Q: A tryptophan on a loop is the landmark of this site on phosphoribosylglycinamide formyltransferase from a Leptospiraceae bacterium. The binder is a 65-residue miniprotein.

Target: MAHPRKVETNHPGINKLRQKCMALPEVFEKEAWGEATFRVTKGTMFAMTDCDHHGSGHIAVWVKAPPLIQPELVERDPDRYFVPPYMGPKGWVGVKLNAKTHWKELEKLLVEAHFMSAPSRLRKNLERQSSAP

Starting binder: MTLEEAKEQAKKVKTEKEALKLGSIVEEKLARMGPLSPKDEKLKTQIWTLLFTFLEMNNDDEENQ

How do the two meet?

A: All structures and outcomes here are computed predictions, not measurements. The binder's second and third helices gather around that tryptophan, target Trp33. To either side, binder Glu16 forms salt bridges with target Lys30 and Arg39, and binder Glu56 with target Lys90. The starting binder is the first working design.

Q: Binder Ala19, in helix 2, grazes target Trp33. In helix 3, Lys44 grazes target Tyr86, and Leu55 lies against target Ala32, Trp33 and Met45. Is A19M+K44R+L55V a predicted gain or loss for binding?

A: A loss. Met19 still only grazes Trp33, Arg44 has no steady partner, and Val55 keeps Trp33 alone. Binder Glu56 also loses its hydrogen bond to target Trp92. Valine's shorter reach may matter, though the substitutions can't be separated.

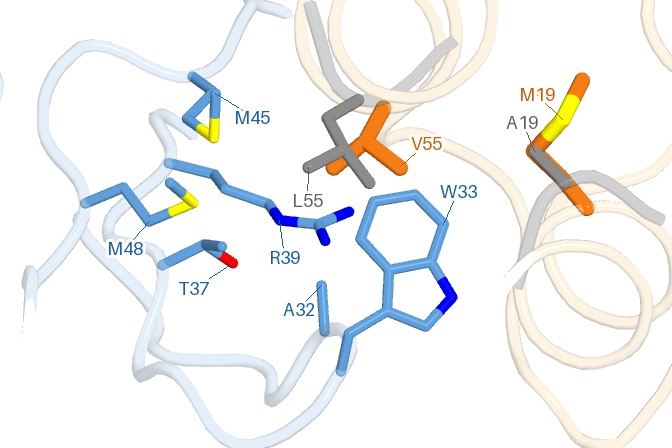
L55V and A19M near target Ala32, Trp33 and Met45, with old side chains gray, new ones orange and target residues blue. Each close-up shows one of several predicted models, with close polar atoms joined by dashes; the text follows the consensus of the predictions, so the two can differ.

Q: Glu62, in the binder's tail, has no steady target contact. Where is E62D predicted to land relative to the working design?

A: On par. Aspartate finds no partner either, so shortening this side chain probably leaves the interface undisturbed.

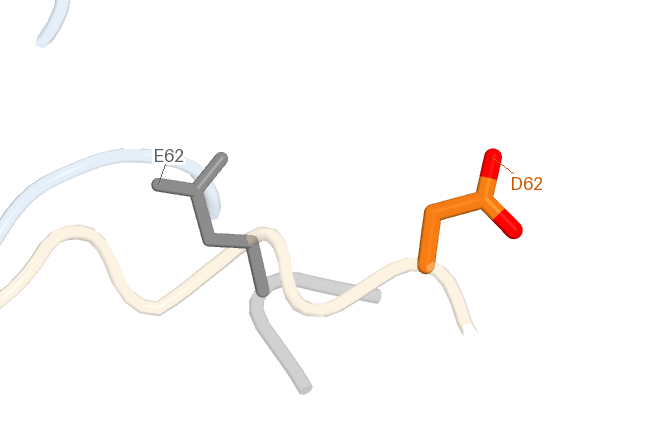
E62D, with the old binder laid onto the new pose and no target residue near enough to draw.

Q: Binder Leu20, in helix 2, touches target Ala32 and Trp33 and makes a backbone hydrogen bond to the latter. Phe52, in helix 3, sits among target Trp33, Met48, His54, Trp62, Tyr86 and Met87, a turn from Leu55. Is L20F+F52P+L55M predicted tighter, looser or the same?

A: Far looser, with no reliable placement on the target. Proline is a plausible cause, since it disrupts helices and can't fill a phenyl ring's space, but it isn't tested alone.

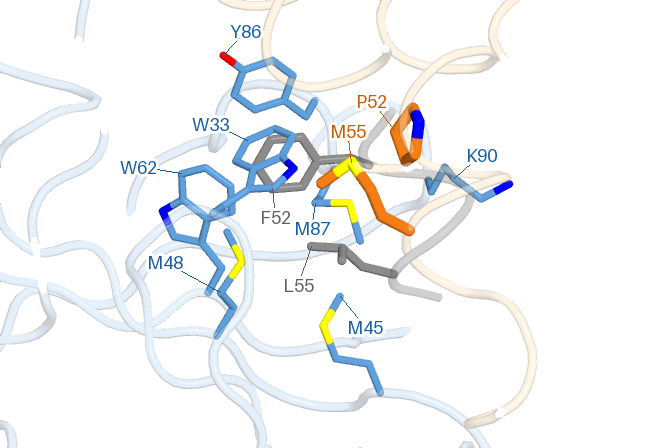
F52P and L55M near target Trp33, Met45, Trp62 and Tyr86.

Q: Binder Leu20 and Leu51 both lean on target Trp33, while Glu63 in the tail is free. Is predicted binding better after L20W+L51M+E63Q?

A: No, it's worse. Trp20 keeps the backbone hydrogen bond but loses the packing, Met51 still meets Trp33, and Gln63 brushes target Lys30. Some contacts form elsewhere, but binder Phe52 loses target Trp62 and Leu55 loses target Ala32. The bulky indole may fit poorly and unsettle its neighbours.

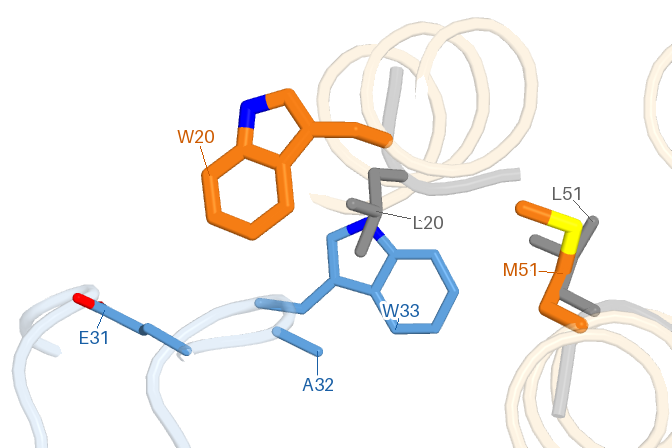
L20W and L51M beside target Glu31, Ala32 and Trp33.

Q: Would E62L, at the binder's unpartnered Glu62, be expected to strengthen the grip?

A: No, predicted binding stays roughly where it is. Binder Asn58 now touches target Gly43, but Leu62 finds nothing to bury itself against, which probably explains the indifference.

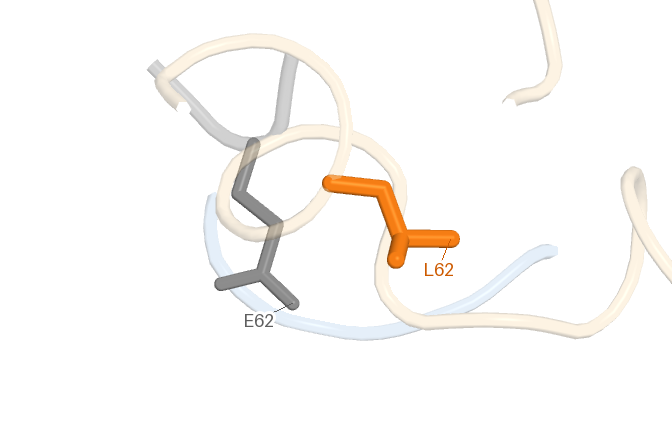
E62L, with the old binder overlaid on the new pose and no target residue in range.

Q: Binder Phe52 and Leu55 cover the nonpolar patch beside target Trp33, and Gln65 at the tail's tip grazes target Thr41. Does F52M+L55R+Q65M come out as a gain or a loss?

A: A large predicted loss, with no dependable bound arrangement. One suspect is Arg55, which brings a positive charge to a greasy spot near target Arg39.

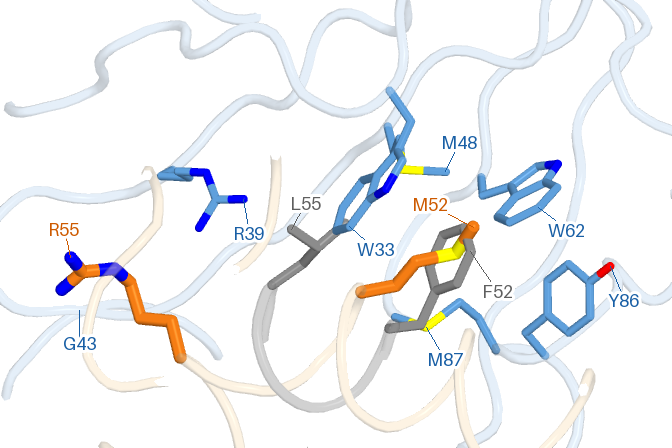
F52M and L55R near target Trp33, Arg39, Met48 and Tyr86.

Q: Binder Leu51 touches only target Trp33. Where do the predictions put L51V against the working design?

A: Level with it. Valine still reaches Trp33, so a smaller nonpolar side chain seems sufficient. Elsewhere contacts are traded: binder Glu56 gains a salt bridge to target Lys64, while binder Thr53 loses its hydrogen bond to target Lys90.

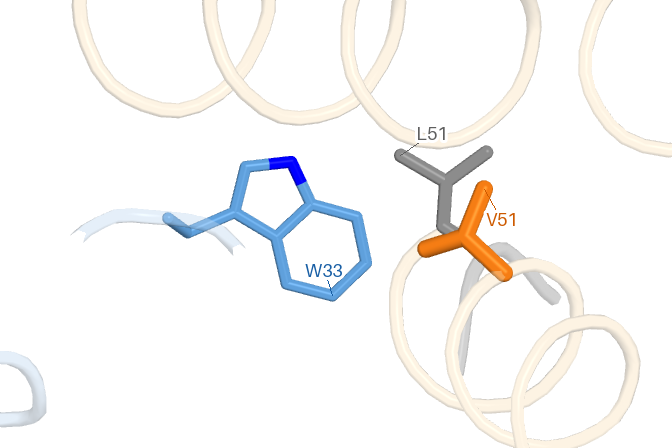
L51V beside target Trp33.

Q: And L51W, at that same contact with Trp33: tighter, looser or the same?

A: Looser, as modelled. Trp51 touches Trp33, but binder Leu20 loses both its packing and its hydrogen bond there. The large ring probably crowds the arrangement around Trp33, and new contacts at binder Glu16 and Glu56 don't compensate.

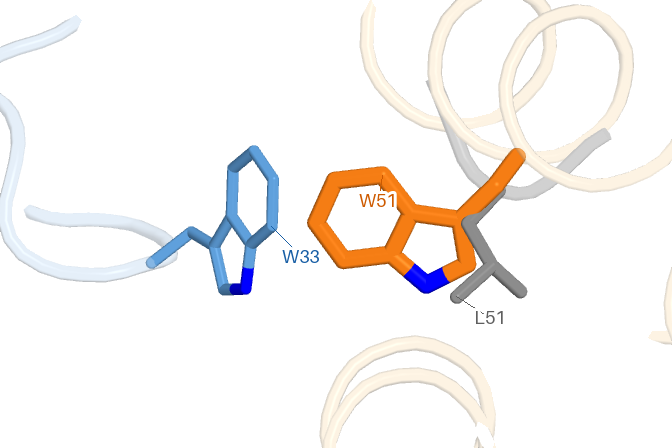
L51W beside target Trp33.

Q: Binder Trp48, in helix 3, spans target Trp33, His54 and Tyr86. Does W48Q improve predicted binding?

A: No, it's much worse. Glutamine keeps only Tyr86. A flexible, polar side chain is probably a poor replacement for a nonpolar ring among these aromatic residues.

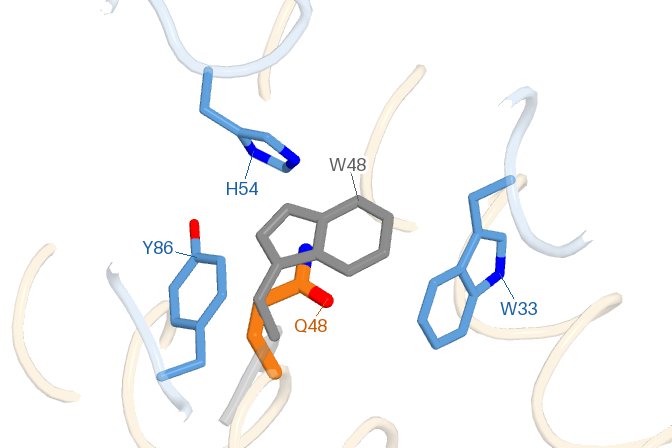
W48Q with target Trp33, His54 and Tyr86.

Q: Binder Leu55 rests on target Ala32, Trp33 and Met45, Glu62 is free, and Gln65 skims target Thr41. Would L55D+E62Q+Q65K strengthen the modelled grip?

A: No, it weakens it greatly, and no convincing complex emerges. Position 62 has been tolerant and position 65 is peripheral, so the likeliest reason is the cost of burying aspartate's charge at 55.

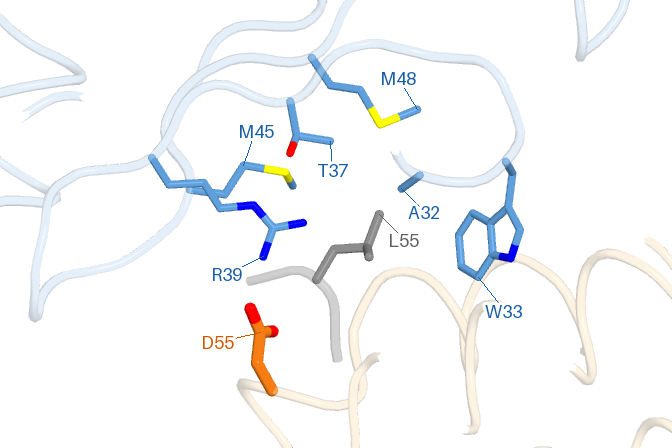
L55D, with the variant laid onto the earlier design's pose, near target Ala32, Trp33 and Met45.

Q: Binder Thr45, in helix 3, touches target Tyr86, Phe52 fills the hydrophobic patch, and Glu63 has no partner. Is T45D+F52M+E63S a predicted gain or loss?

A: Neither. Asp45 still touches Tyr86, Ser63 stays free, and Met52 keeps all of phenylalanine's partners except target His54. Binder Leu55 adds target Met48. Long, pliable methionine seems able to stand in for the ring, which strengthens the suspicion of Arg55 in F52M+L55R+Q65M.

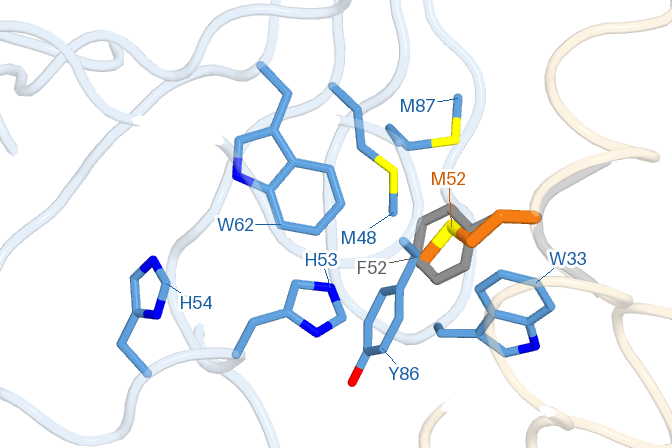
F52M among target Trp33, Met48, Trp62, Tyr86 and Met87.

Q: Binder Glu16, in helix 2, pairs with target Lys30 and Arg39, while Phe52 and Leu55 make the central nonpolar contacts. Where does E16P+F52L+L55K land relative to the working design?

A: Far below it in the predictions, without a trustworthy pose. Proline can't form those salt bridges, leucine is smaller than phenylalanine, and lysine puts a charge on nonpolar surface. Any of these could contribute.

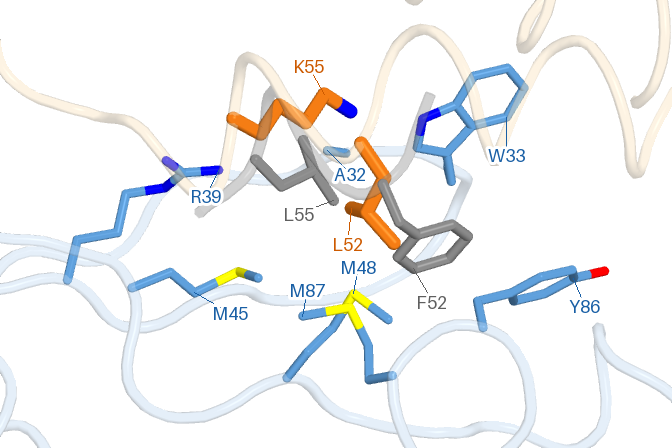
F52L and L55K near target Trp33, Met45, Tyr86 and Met87.

Q: Binder Ser24, in helix 2, just brushes target Trp33. What's the verdict on S24D?

A: Tighter, by prediction, and it becomes the working design. Asp24 lightly touches target His3 and Trp33. Binder Glu16 now packs against target Lys30, and binder Glu56 gains target Lys64 and a backbone hydrogen bond with target Met45. Binder Trp48 loses target His54, and binder Thr53 its bond to target Lys90. An acid may suit the histidine and nearby amino terminus, but the contacts don't clearly explain the gain.

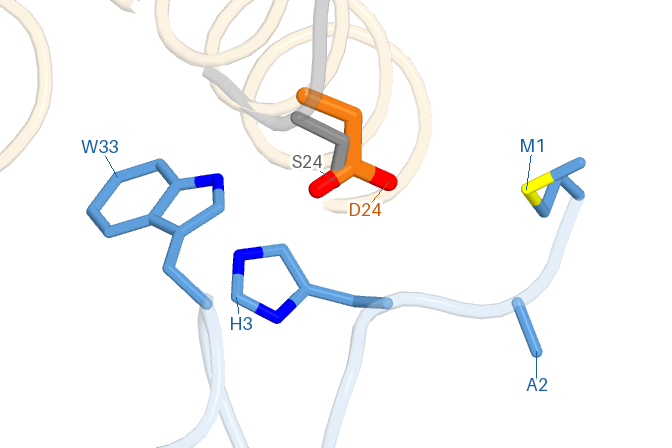
S24D near target Met1, Ala2, His3 and Trp33.

Q: Binder Trp48 now touches target Trp33 and Tyr86. In the tail, Asn59 hydrogen-bonds to the backbone of target Gly43, and Asp60 is free. Is predicted binding better after W48F+N59Y+D60N?

A: Better, yes, and all three join Asp24 in the working design. Phe48 touches only Tyr86, and neither Tyr59 nor Asn60 has a steady partner. Binder Asn58, however, now hydrogen-bonds to target Arg39 and the Gly43 backbone. A rearranged tail may be the benefit, though no single substitution can be credited.

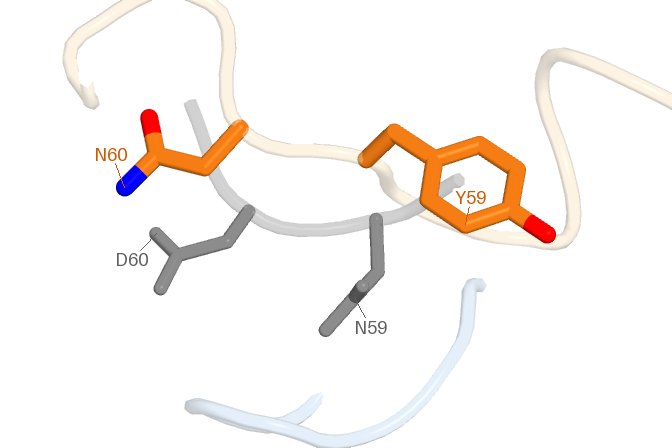
N59Y and D60N, with the old binder laid onto the new pose and no target residue close enough to show.

Q: In helix 2, binder Asp24 skims the target's first three residues and Trp33, and Glu28 skims target Met1. Leu55 holds target Ala32, Trp33 and Met45. Would D24E+E28R+L55T be expected to strengthen the grip?

A: No, the predicted grip is much weaker. Glu24 and Arg28 have no steady contacts. Thr55 hydrogen-bonds to Trp33 and still touches it and Met45, but loses Ala32, while binder Leu20 loses its bond to Trp33. New polar contacts may not repay the lost leucine, although the helix 2 changes could matter too.

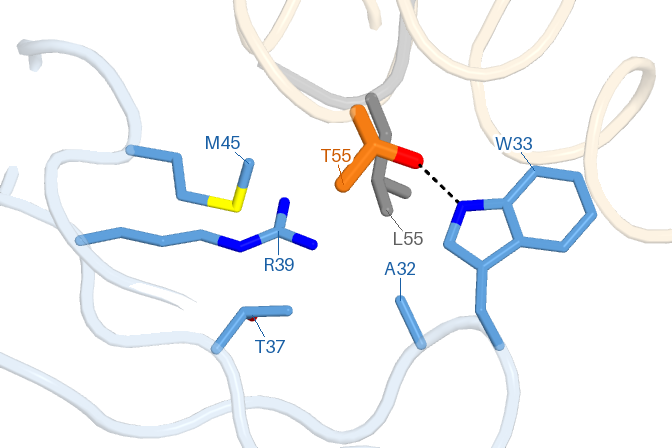
L55T near target Ala32, Trp33, Arg39 and Met45.

Q: Binder Phe52 contacts target Trp33, Met48, Trp62, Tyr86 and Met87. Is F52I a gain or a loss?

A: A predicted loss. Isoleucine misses Met48 and Trp62, the binder shifts, and its Leu55 comes off target Ala32 and Met45. Being hydrophobic seems insufficient here: short, branched isoleucine probably lacks the reach of phenylalanine or methionine.

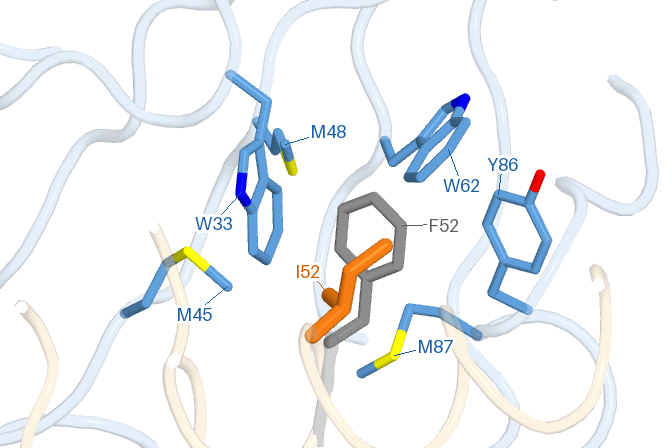
F52I among target Trp33, Met48, Trp62, Tyr86 and Met87.

Q: Binder Phe48 rests against target Tyr86. Where does F48Y fall relative to the working design?

A: Far below it, as predicted. Tyrosine keeps Tyr86 and adds target Trp33, but binder Glu16 loses its packing on target Lys30, and binder Glu56 its Lys64 packing and Met45 backbone bond on the target. The hydroxyl may be hard to accommodate, though the contacts hardly explain so large a drop.

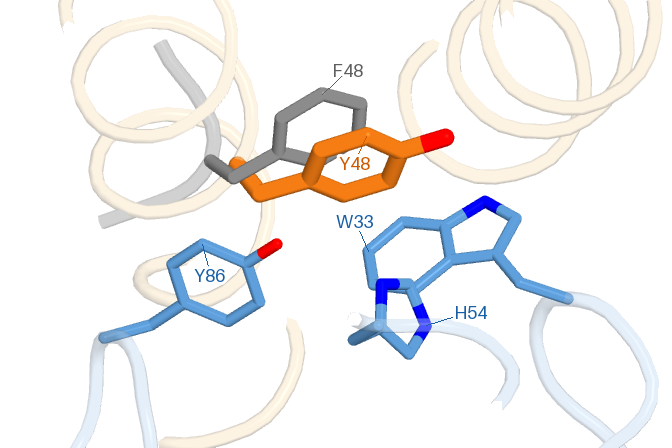
F48Y with target Trp33, His54 and Tyr86.

Q: Binder Gly23, in helix 2, makes only glancing contact with target Trp33. Is G23F predicted tighter, looser or the same?

A: Much looser. Phe23 packs against Trp33, but the binder moves. Its Leu20 loses the hydrogen bond to Trp33, and its Glu56 loses the bond to target Met45 and the salt bridge to target Lys64. Glycine probably leaves room that Trp33 needs.

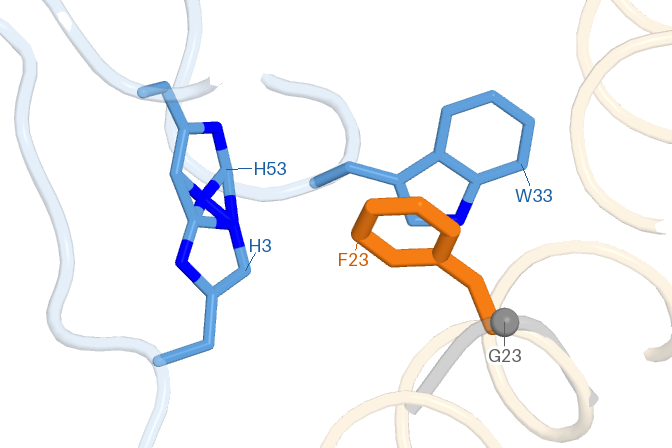
G23F near target His3, Trp33 and His53.

Q: Which design is best overall?

A: The one carrying S24D+W48F+N59Y+D60N. It has a confidently modelled interface and is predicted to bind far better than the start.

Final binder: MTLEEAKEQAKKVKTEKEALKLGDIVEEKLARMGPLSPKDEKLKTQIFTLLFTFLEMNYNDEENQ

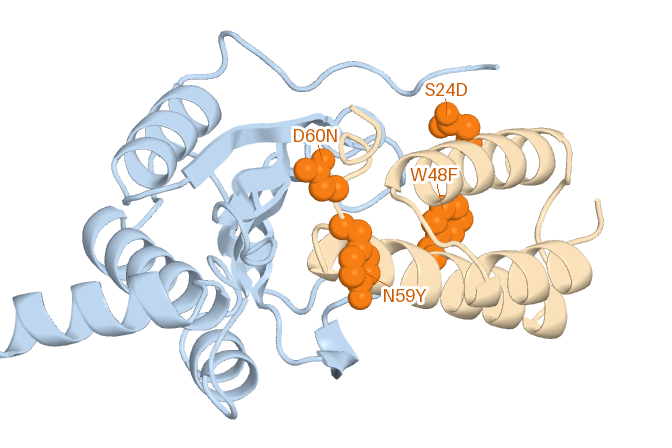
The final complex, with the target pale blue, the binder pale orange and side chains that differ from the start as orange spheres.

Q: What does this target want from a binder?

A: The predictions favor a close, nonpolar fit around target Trp33, supplied by binder Leu20, Leu51, Phe52 and Leu55. Position 52 needs enough reach for target Met48 and Trp62, with methionine a tolerated alternative. Position 51 accepts valine. Leucine looks safest at 55, where every variant with a replacement fares worse, though each carries other substitutions too. Position 48 favors phenylalanine or tryptophan against target Tyr86.

Around that core, the favored design is polar. Binder Glu16 pairs with target Lys30 and Arg39, Glu56 with target Lys64 and Lys90, and Asn58 with target Arg39 and Gly43, while Asp24 sits near the target's amino terminus. Position 62 appears to matter little.

The predictions argue against bulky rings at 23 and 51, glutamine or tyrosine at 48, and isoleucine at 52. Less directly, they also disfavor charge at 55 and proline in the contacting helices.